Mutations in a minibinder against a DUF3343 domain-containing protein

The target is a DUF3343 domain-containing protein from a Spirochaetota bacterium.

Target sequence: MNYYLLLLPSVHDVMKAEKILLNAGVNLNVIATPREISHNCGVVIRFESSNLHKLLALLEELPVEKKVFKKVDDNVYVEVIQE

Starting binder sequence: HFERFRDRFAGLSEEEIYEIVLNELSIAAYKLFRILERNPDPLDPETLERLIEAFEEFLYWYLEEHEGFLSERAVEQLRENIEGYIEEFEEVLQ

Modelled complex:
Amino acid sequence: MNYYLLLLPSVHDVMKAEKILLNAGVNLNVIATPREISHNCGVVIRFESSNLHKLLALLEELPVEKKVFKKVDDNVYVEVIQE
Amino acid sequence: HFERFRDRFAGLSEEEIYEIVLNELSIAAYKLFRILERNPDPLDPETLERLIEAFEEFLYWYLEEHEGFLSERAVEQLRENIEGYIEEFEEVLQ
Repeated sequence: MNYYLLLLPSVHDVMKAEKILLNAGVNLNVIATPREISHNCGVVIRFESSNLHKLLALLEELPVEKKVFKKVDDNVYVEVIQE
Repeated sequence: HFERFRDRFAGLSEEEIYEIVLNELSIAAYKLFRILERNPDPLDPETLERLIEAFEEFLYWYLEEHEGFLSERAVEQLRENIEGYIEEFEEVLQ
């Protein structure tokens, strides 16, 4: 099971993204943002990594900054989207 | 009660405490919005208004319980965040 975390600028953006993703059948959880990730929003969307491209395509209608992180070790996260 | 939270924050910097409180307020706001959106039978407007008001009281109470661990500027920033959450909830009433 490989999961990514989607970091958005605000709780409102998380709620909008969650609605879009759930309506499209993308499984997700909303969890507390890990302290190892610099953030201004205390919640992130956790989703299966296999859904990355589908998620990004669906969220094109939400024009906000998006950062995606993966857990590479206990308490260690790296950003996935840099392109 | 102030002493209920004292041991929880032992050894943490003000910045670490701020991040914990910010995260908990964010989670609380998110959870209420999800309950309201996922309710198959929408609440009547008067009940919804009362729920939002009660939740506003909870968020401010929670912040007040943590004021002793935070600078006045940190508290004011969290109040502004709470105000933003309440504005978003009031949009649900429409």

All structures and changes in binding described here are computed predictions, and none has been checked by measurement.

1. N23L with E37Y, both in the binder's second helix, is predicted to be neutral. The mutations replace an amide and an acid with greasier side chains, but neither the variant nor the starting design settles into a reliable position on the target, so there are no contacts to compare. The starting design remains the incumbent, the best design so far.

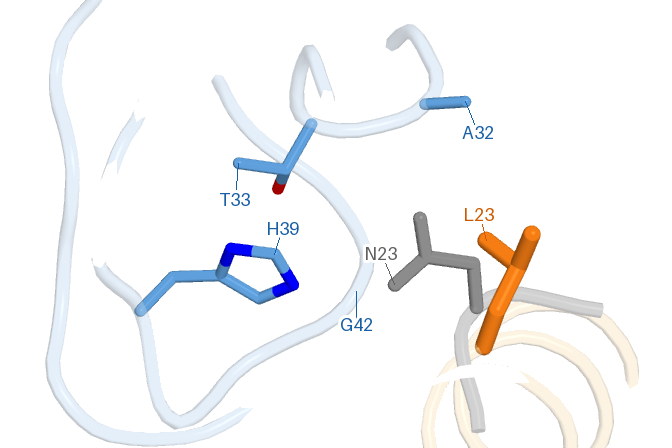
N23L near target A32, T33, H39 and G42, with the old side chain in gray, the new one in orange and target residues in blue. In every panel, a dashed line is a polar contact in that particular model; a bond that most other predictions lack is treated as absent in the text.

2. The pair E37F and R38H ranks level with the incumbent and is not kept. Neighboring charged residues on helix 2 give way to rings, and the binder's placement stays uncertain. Like tyrosine, phenylalanine at position 37 does not anchor this design.

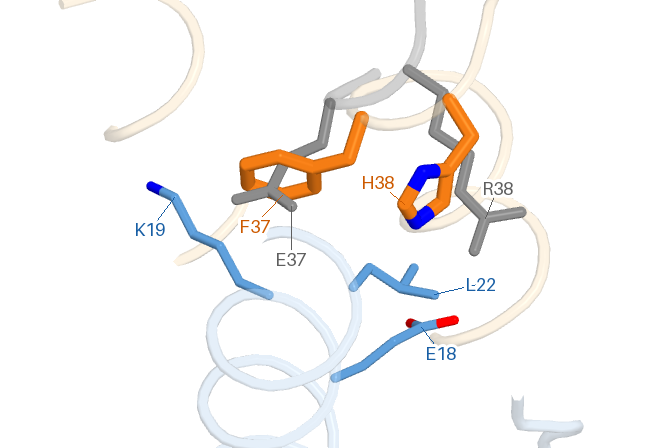
E37F and R38H with target E18, K19 and L22.

3. Combining I27L in helix 2 with E88R in helix 4 leaves the ranking about where it was. One mutation moves a branch within a hydrophobic side chain, and the other reverses a charge. The model still cannot place the binder with confidence, and the incumbent stays.

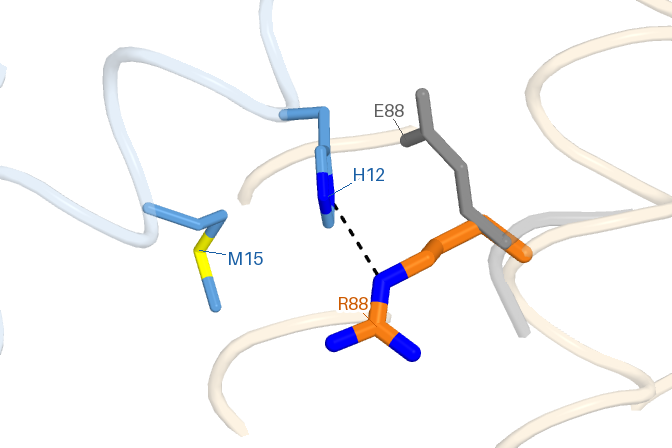
E88R with target H12 and M15.

4. N23L together with F33I, both in helix 2, ranks lower than the incumbent. Neither design docks reliably, so contacts cannot explain the drop. N23L was also part of a neutral variant, which casts some suspicion on losing the aromatic ring at binder position 33, but F33I is not tested alone. The pair is discarded.

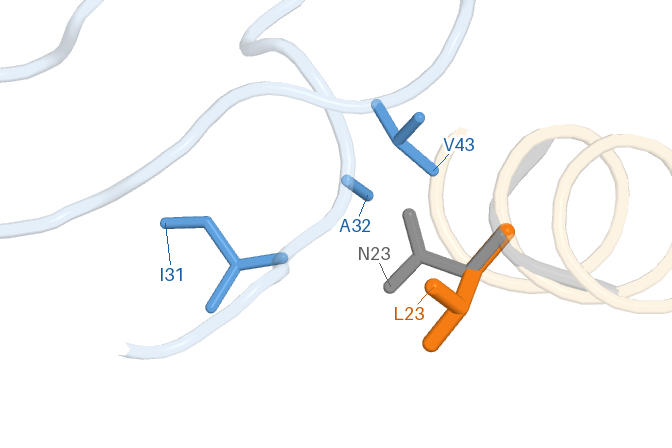
N23L with target I31, A32 and V43, the old binder superimposed on the new pose.

5. On its own, E88R is predicted to be neutral. The arginine on helix 4 lies against target H12, whereas the original glutamate had no dependable placement. Gaining a modelled contact is not enough to lift the ranking, and the mutation is not carried forward.

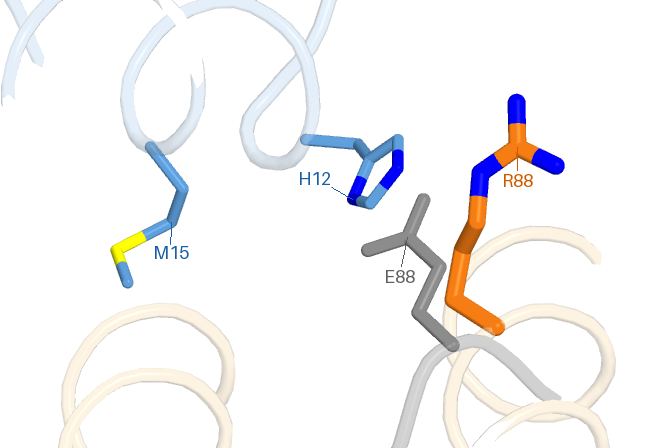
E88R beside target H12 and M15.

6. E91R, a charge reversal one turn further along helix 4, makes no appreciable difference to the ranking. The arginine finds no lasting partner on the target, which may be why its positive charge brings nothing. The starting design is still the incumbent.

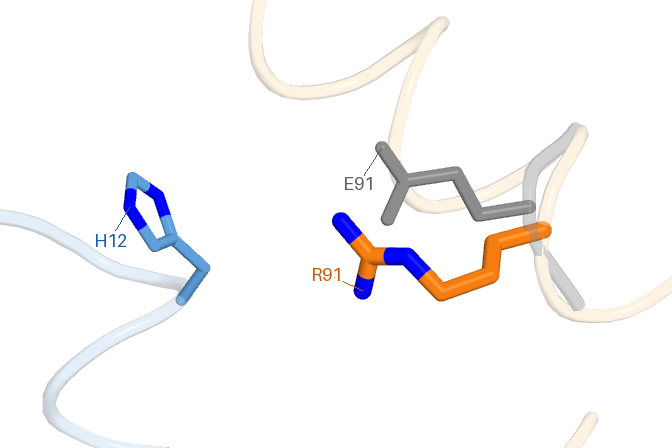
E91R with target H12.

7. The variant carrying Y30L in helix 2 and I86V in helix 4 is computed to be neutral. Both side chains shrink, and position 30 loses its ring and hydroxyl. With the binding geometry unresolved before and after, the result says little about what either site prefers. Neither mutation is retained.

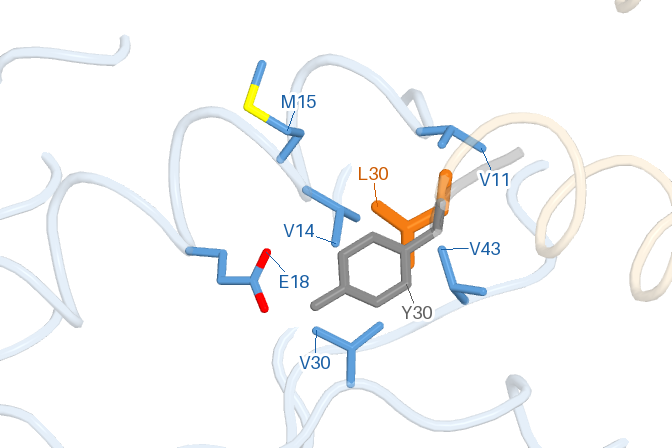
Y30L with target V11, V14, M15, E18, V30 and V43.

8. E16D plus R38K ranks about the same as the incumbent. Both mutations lie in helix 2 and preserve charge. The aspartate forms a salt bridge with R35 in a target loop, while the lysine makes no persistent contact. The acid is a natural partner for that arginine, yet the variant gains nothing overall and is set aside.

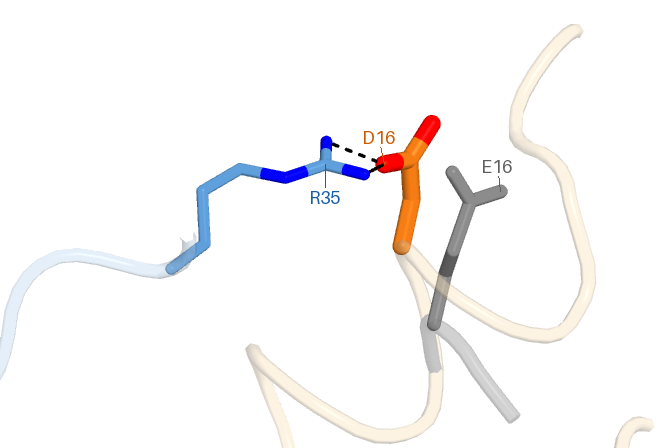
E16D with target R35.

9. E19H, in helix 2, is predicted to boost binding. Where the glutamate belonged to a design with no settled position, the histidine rests against H39 in a target loop. A largely uncharged ring may fit against the target's histidine better than a flexible, strongly hydrated acid does. As the sole mutation it earns the credit, and this variant becomes the incumbent.

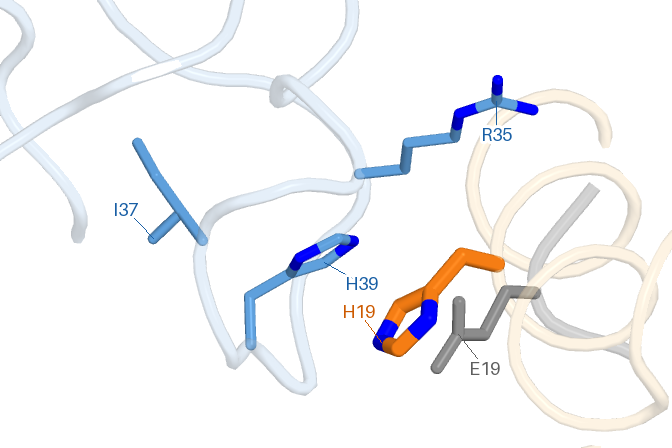
E19H with target R35, I37 and H39.

10. Adding E16N and E88R to the new incumbent is predicted to be neutral. Binder position 16 only grazes target R35 as either glutamate or asparagine. On helix 4, E88 both leans on target H12 and hydrogen bonds to it, while the arginine keeps only the packing. Binder R38 also loses touch with target E18. These losses carry no evident net cost, but the variant offers no gain and is not kept.

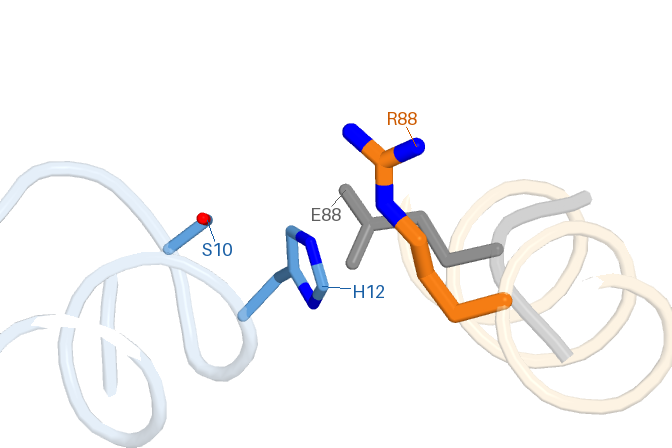
E88R with target S10 and H12.

11. Y85L and E88Q, both in helix 4, are together computed to be favorable. Leucine takes over the tyrosine's contact with target V11. Glutamine still lies against target H12, but its hydrogen bonding now goes to the backbone of V11 and H12. Elsewhere, binder N81 gains a hydrogen bond to the backbone of target N40, binder E91 and V92 engage H12, and binder R38 leaves target E18. A compact hydrophobe and an amide that can both donate and accept hydrogen bonds plausibly seat the helix better, though their shares cannot be separated. Both enter the incumbent.

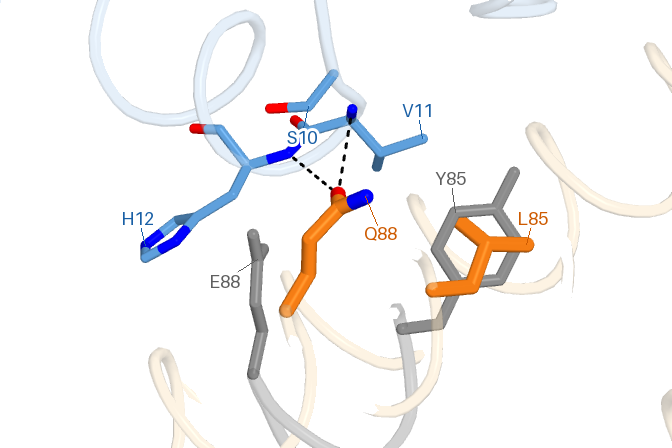
E88Q and Y85L with target S10, V11 and H12.

12. F33Y with L85K ranks far lower. In helix 2, tyrosine keeps the phenylalanine's contacts with target V11 and M15, but in helix 4 the lysine scarcely reaches V11, which the leucine covered. Binder E37 loses target M15, and binder Q88 loses its bond to the V11 backbone. Both mutations bring polar groups to a hydrophobic patch, a likely source of the penalty, although neither is isolated. The incumbent is unchanged.

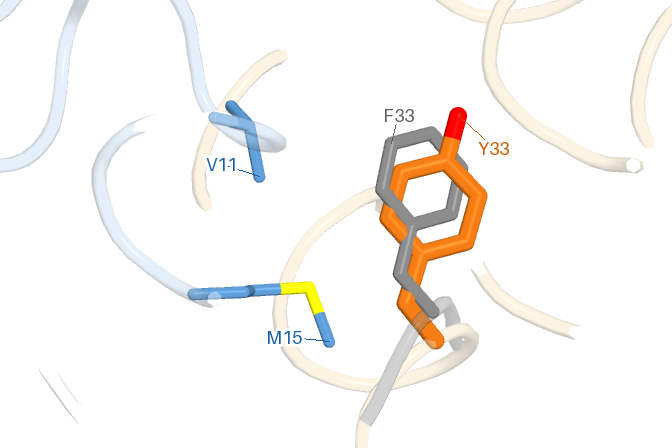
F33Y with target V11 and M15.

13. The helix 2 pair E16Q and S26R is predicted to diminish binding sharply. In the incumbent, binder E16 rests on target R35, and binder S26 sits against target G42 and hydrogen bonds to its backbone. The variant no longer has a reliable docked position. Serine approaches the glycine so closely that arginine probably cannot fit. Since removing the charge at position 16 was tolerated in variant 10, S26R is the likelier cause. Both mutations are dropped.

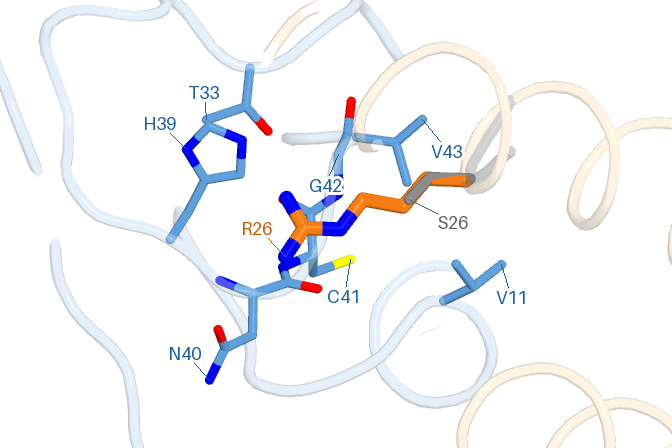
S26R with target V11, T33, H39, N40, C41, G42 and V43, the variant superimposed on the earlier design's pose.

14. E37M in helix 2 with V92I in helix 4 is computed to be strongly unfavorable. Methionine keeps the glutamate's contact with target M15 and adds H12, while isoleucine fails to hold the valine's contact with H12. Binder L22, L25 and S26 now meet target C41, but binder N23 loses its hydrogen bonds to target H39 and the T33 backbone, along with its contact with G42. This suggests that helix 2 shifts, and that the added nonpolar contacts do not repay what is lost. The incumbent stands.

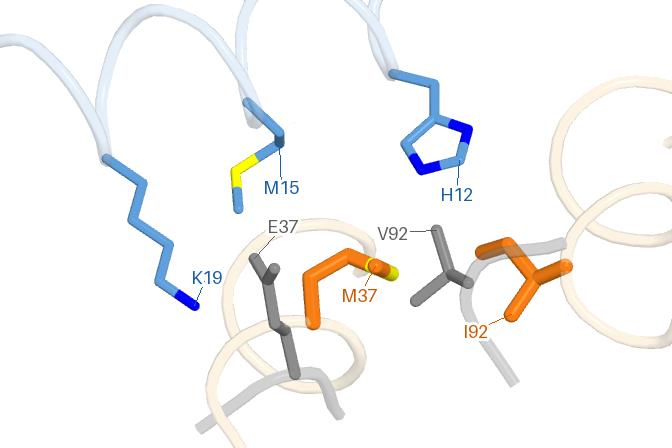
E37M and V92I with target H12, M15 and K19.

15. With I20W and F33V in helix 2, the design ranks much lower. The isoleucine only brushed target R35, and the tryptophan makes no consistent target contact. Valine at position 33 still touches target M15 but no longer reaches V11. Contacts from binder L22 to target H39 and from binder E37 to target M15 disappear, as does the hydrogen bond from binder E91 to target H12. The smaller residue may leave the hydrophobic patch underfilled, though the tryptophan could share the blame. Neither is kept.

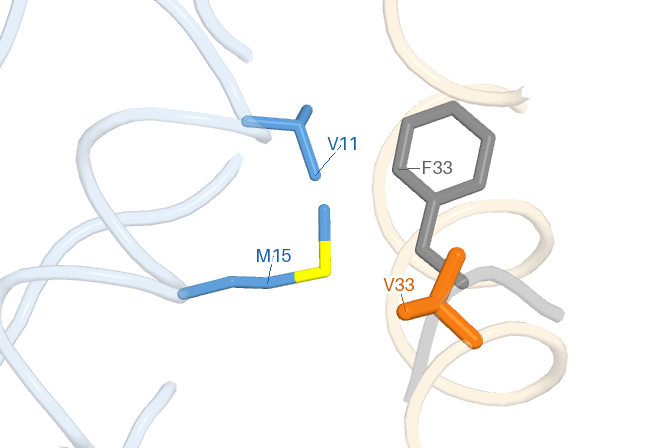
F33V with target V11 and M15.

16. N23Q and E37D, both in helix 2, are jointly predicted to be beneficial. Glutamine preserves the asparagine's contact with target A32 and its hydrogen bond to the T33 backbone, while giving up H39 and G42. The shorter acid at position 37 stays against target M15 and gains a salt bridge with K19. Binder S26 picks up target V43, whereas binder Y30 and F33 lose M15. The new charge pair is a plausible source of the gain, but the mutations are not tested separately. This variant becomes the incumbent.

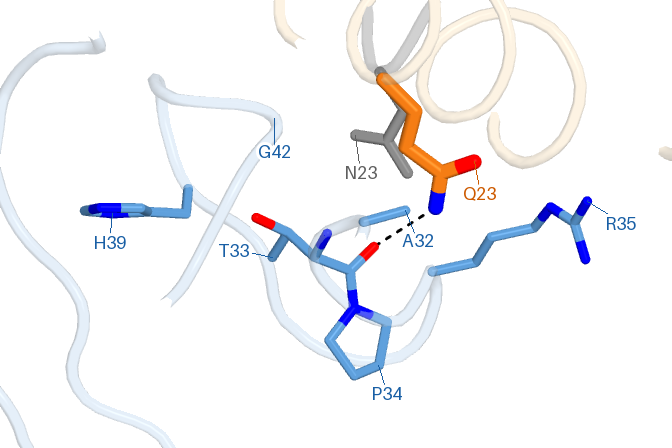
N23Q with target A32, T33, P34, R35, H39 and G42.

17. Introducing I27F and Y30L into helix 2 gives a design that ranks higher. Isoleucine touched target A32 and V43, and phenylalanine extends that contact along the strand to V30 and I31. Leucine gives up the tyrosine's packing and hydrogen bond with target E18, keeps target V30, and reaches V11 and M15. Binder E16 gains target R35 as I20 loses it, and binder L22 moves from target N40 to G42. The pair appears to cover the nonpolar surface between the target's helix and strands more fully. Y30L was in neutral variant 7, so any benefit from it may depend on F27 or on an already docked binder. Both mutations are carried forward.

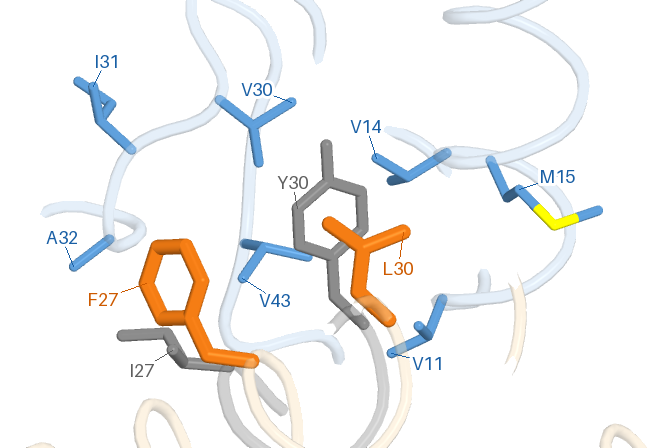
Y30L and I27F with target V11, V14, M15, V30, I31, A32 and V43.

18. N81Q, in helix 4, is predicted to be neutral. The asparagine hydrogen bonds to the backbone of target N40, while the longer glutamine simply lies against that residue. Either the bond contributes little or the new contact offsets its loss. The incumbent keeps N81.

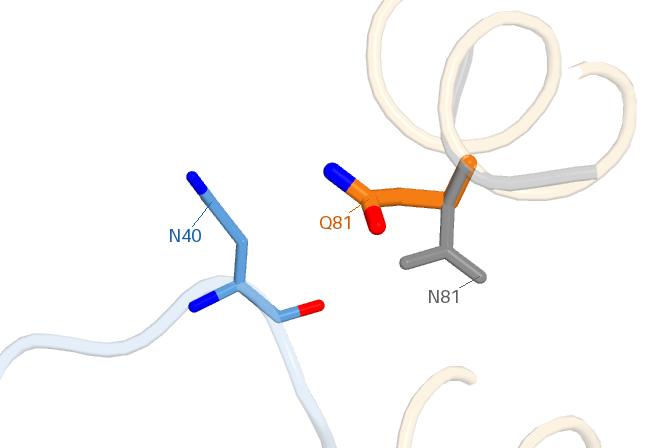
N81Q with target N40.

19. F33L in helix 2 with A54G in helix 3 is predicted to be highly deleterious. Leucine touches target V11 and H12 just as phenylalanine does, and position 54 has no stable target contact in either form, so the contacts do not account for the result. Glycine may destabilize the binder's helix, or leucine may fill the space less well than a ring. The variant is rejected.

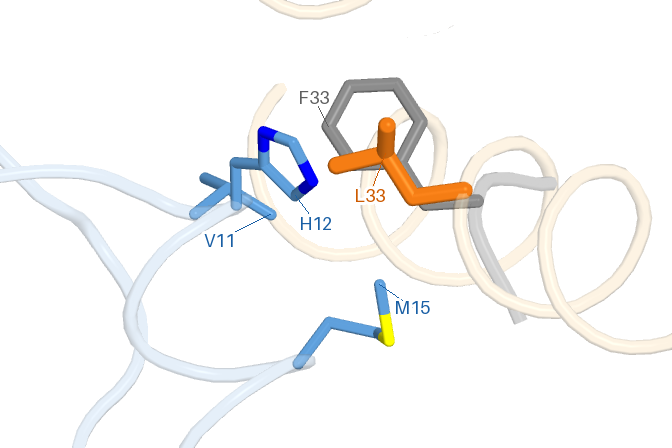
F33L with target V11, H12 and M15.

The best design overall is variant 17, which carries E19H, N23Q, I27F, Y30L, E37D, Y85L and E88Q. It ranks far higher than the starting design and has a confidently predicted interface.

Final binder sequence: HFERFRDRFAGLSEEEIYHIVLQELSFAALKLFRILDRNPDPLDPETLERLIEAFEEFLYWYLEEHEGFLSERAVEQLRENIEGLIEQFEEVLQ

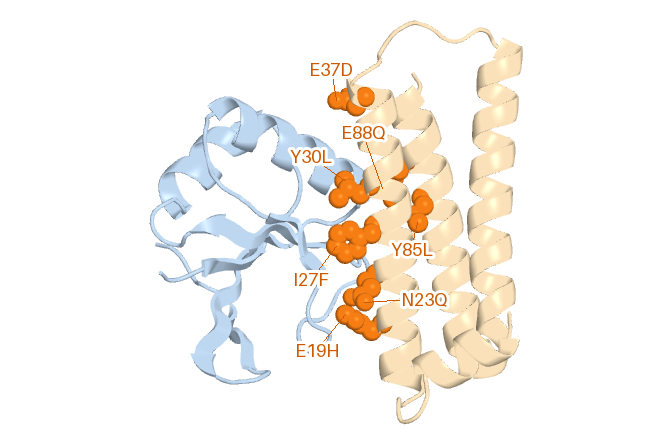
The final complex, with the target in pale blue, the binder in pale orange and side chains that differ from the start as orange spheres.

The predictions favor a binder with a hydrophobic center, supplied mainly by helix 2. An aromatic F27 spans target V30, I31, A32 and V43, an aliphatic L30 meets V11, M15 and V30, and F33 and helix 4's L85 also cover V11. Every variant that replaces binder F33 ranks lower, although each carries a second mutation.

Along the target's loops, the favored side chains are a histidine at binder position 19 for target R35 and H39, an amide at 23 beside A32, and a small serine at 26 bonded to the G42 backbone. At the edges, binder E15, R34 and D37 form salt bridges with target R35, E18 and K19, respectively. On helix 4, a glutamine at 88 bonds to the backbone of target V11 and H12, with binder E91 and V92 also engaging H12. Either amide serves at binder position 81.

The predictions argue against bulk at binder position 26, polar groups at 33 and 85, smaller residues at 33, methionine at 37 combined with isoleucine at 92, and glycine within helix 3. These cautions all come from paired mutations, so none is pinned on a single residue. Arginine at 88 or 91 brings no predicted benefit.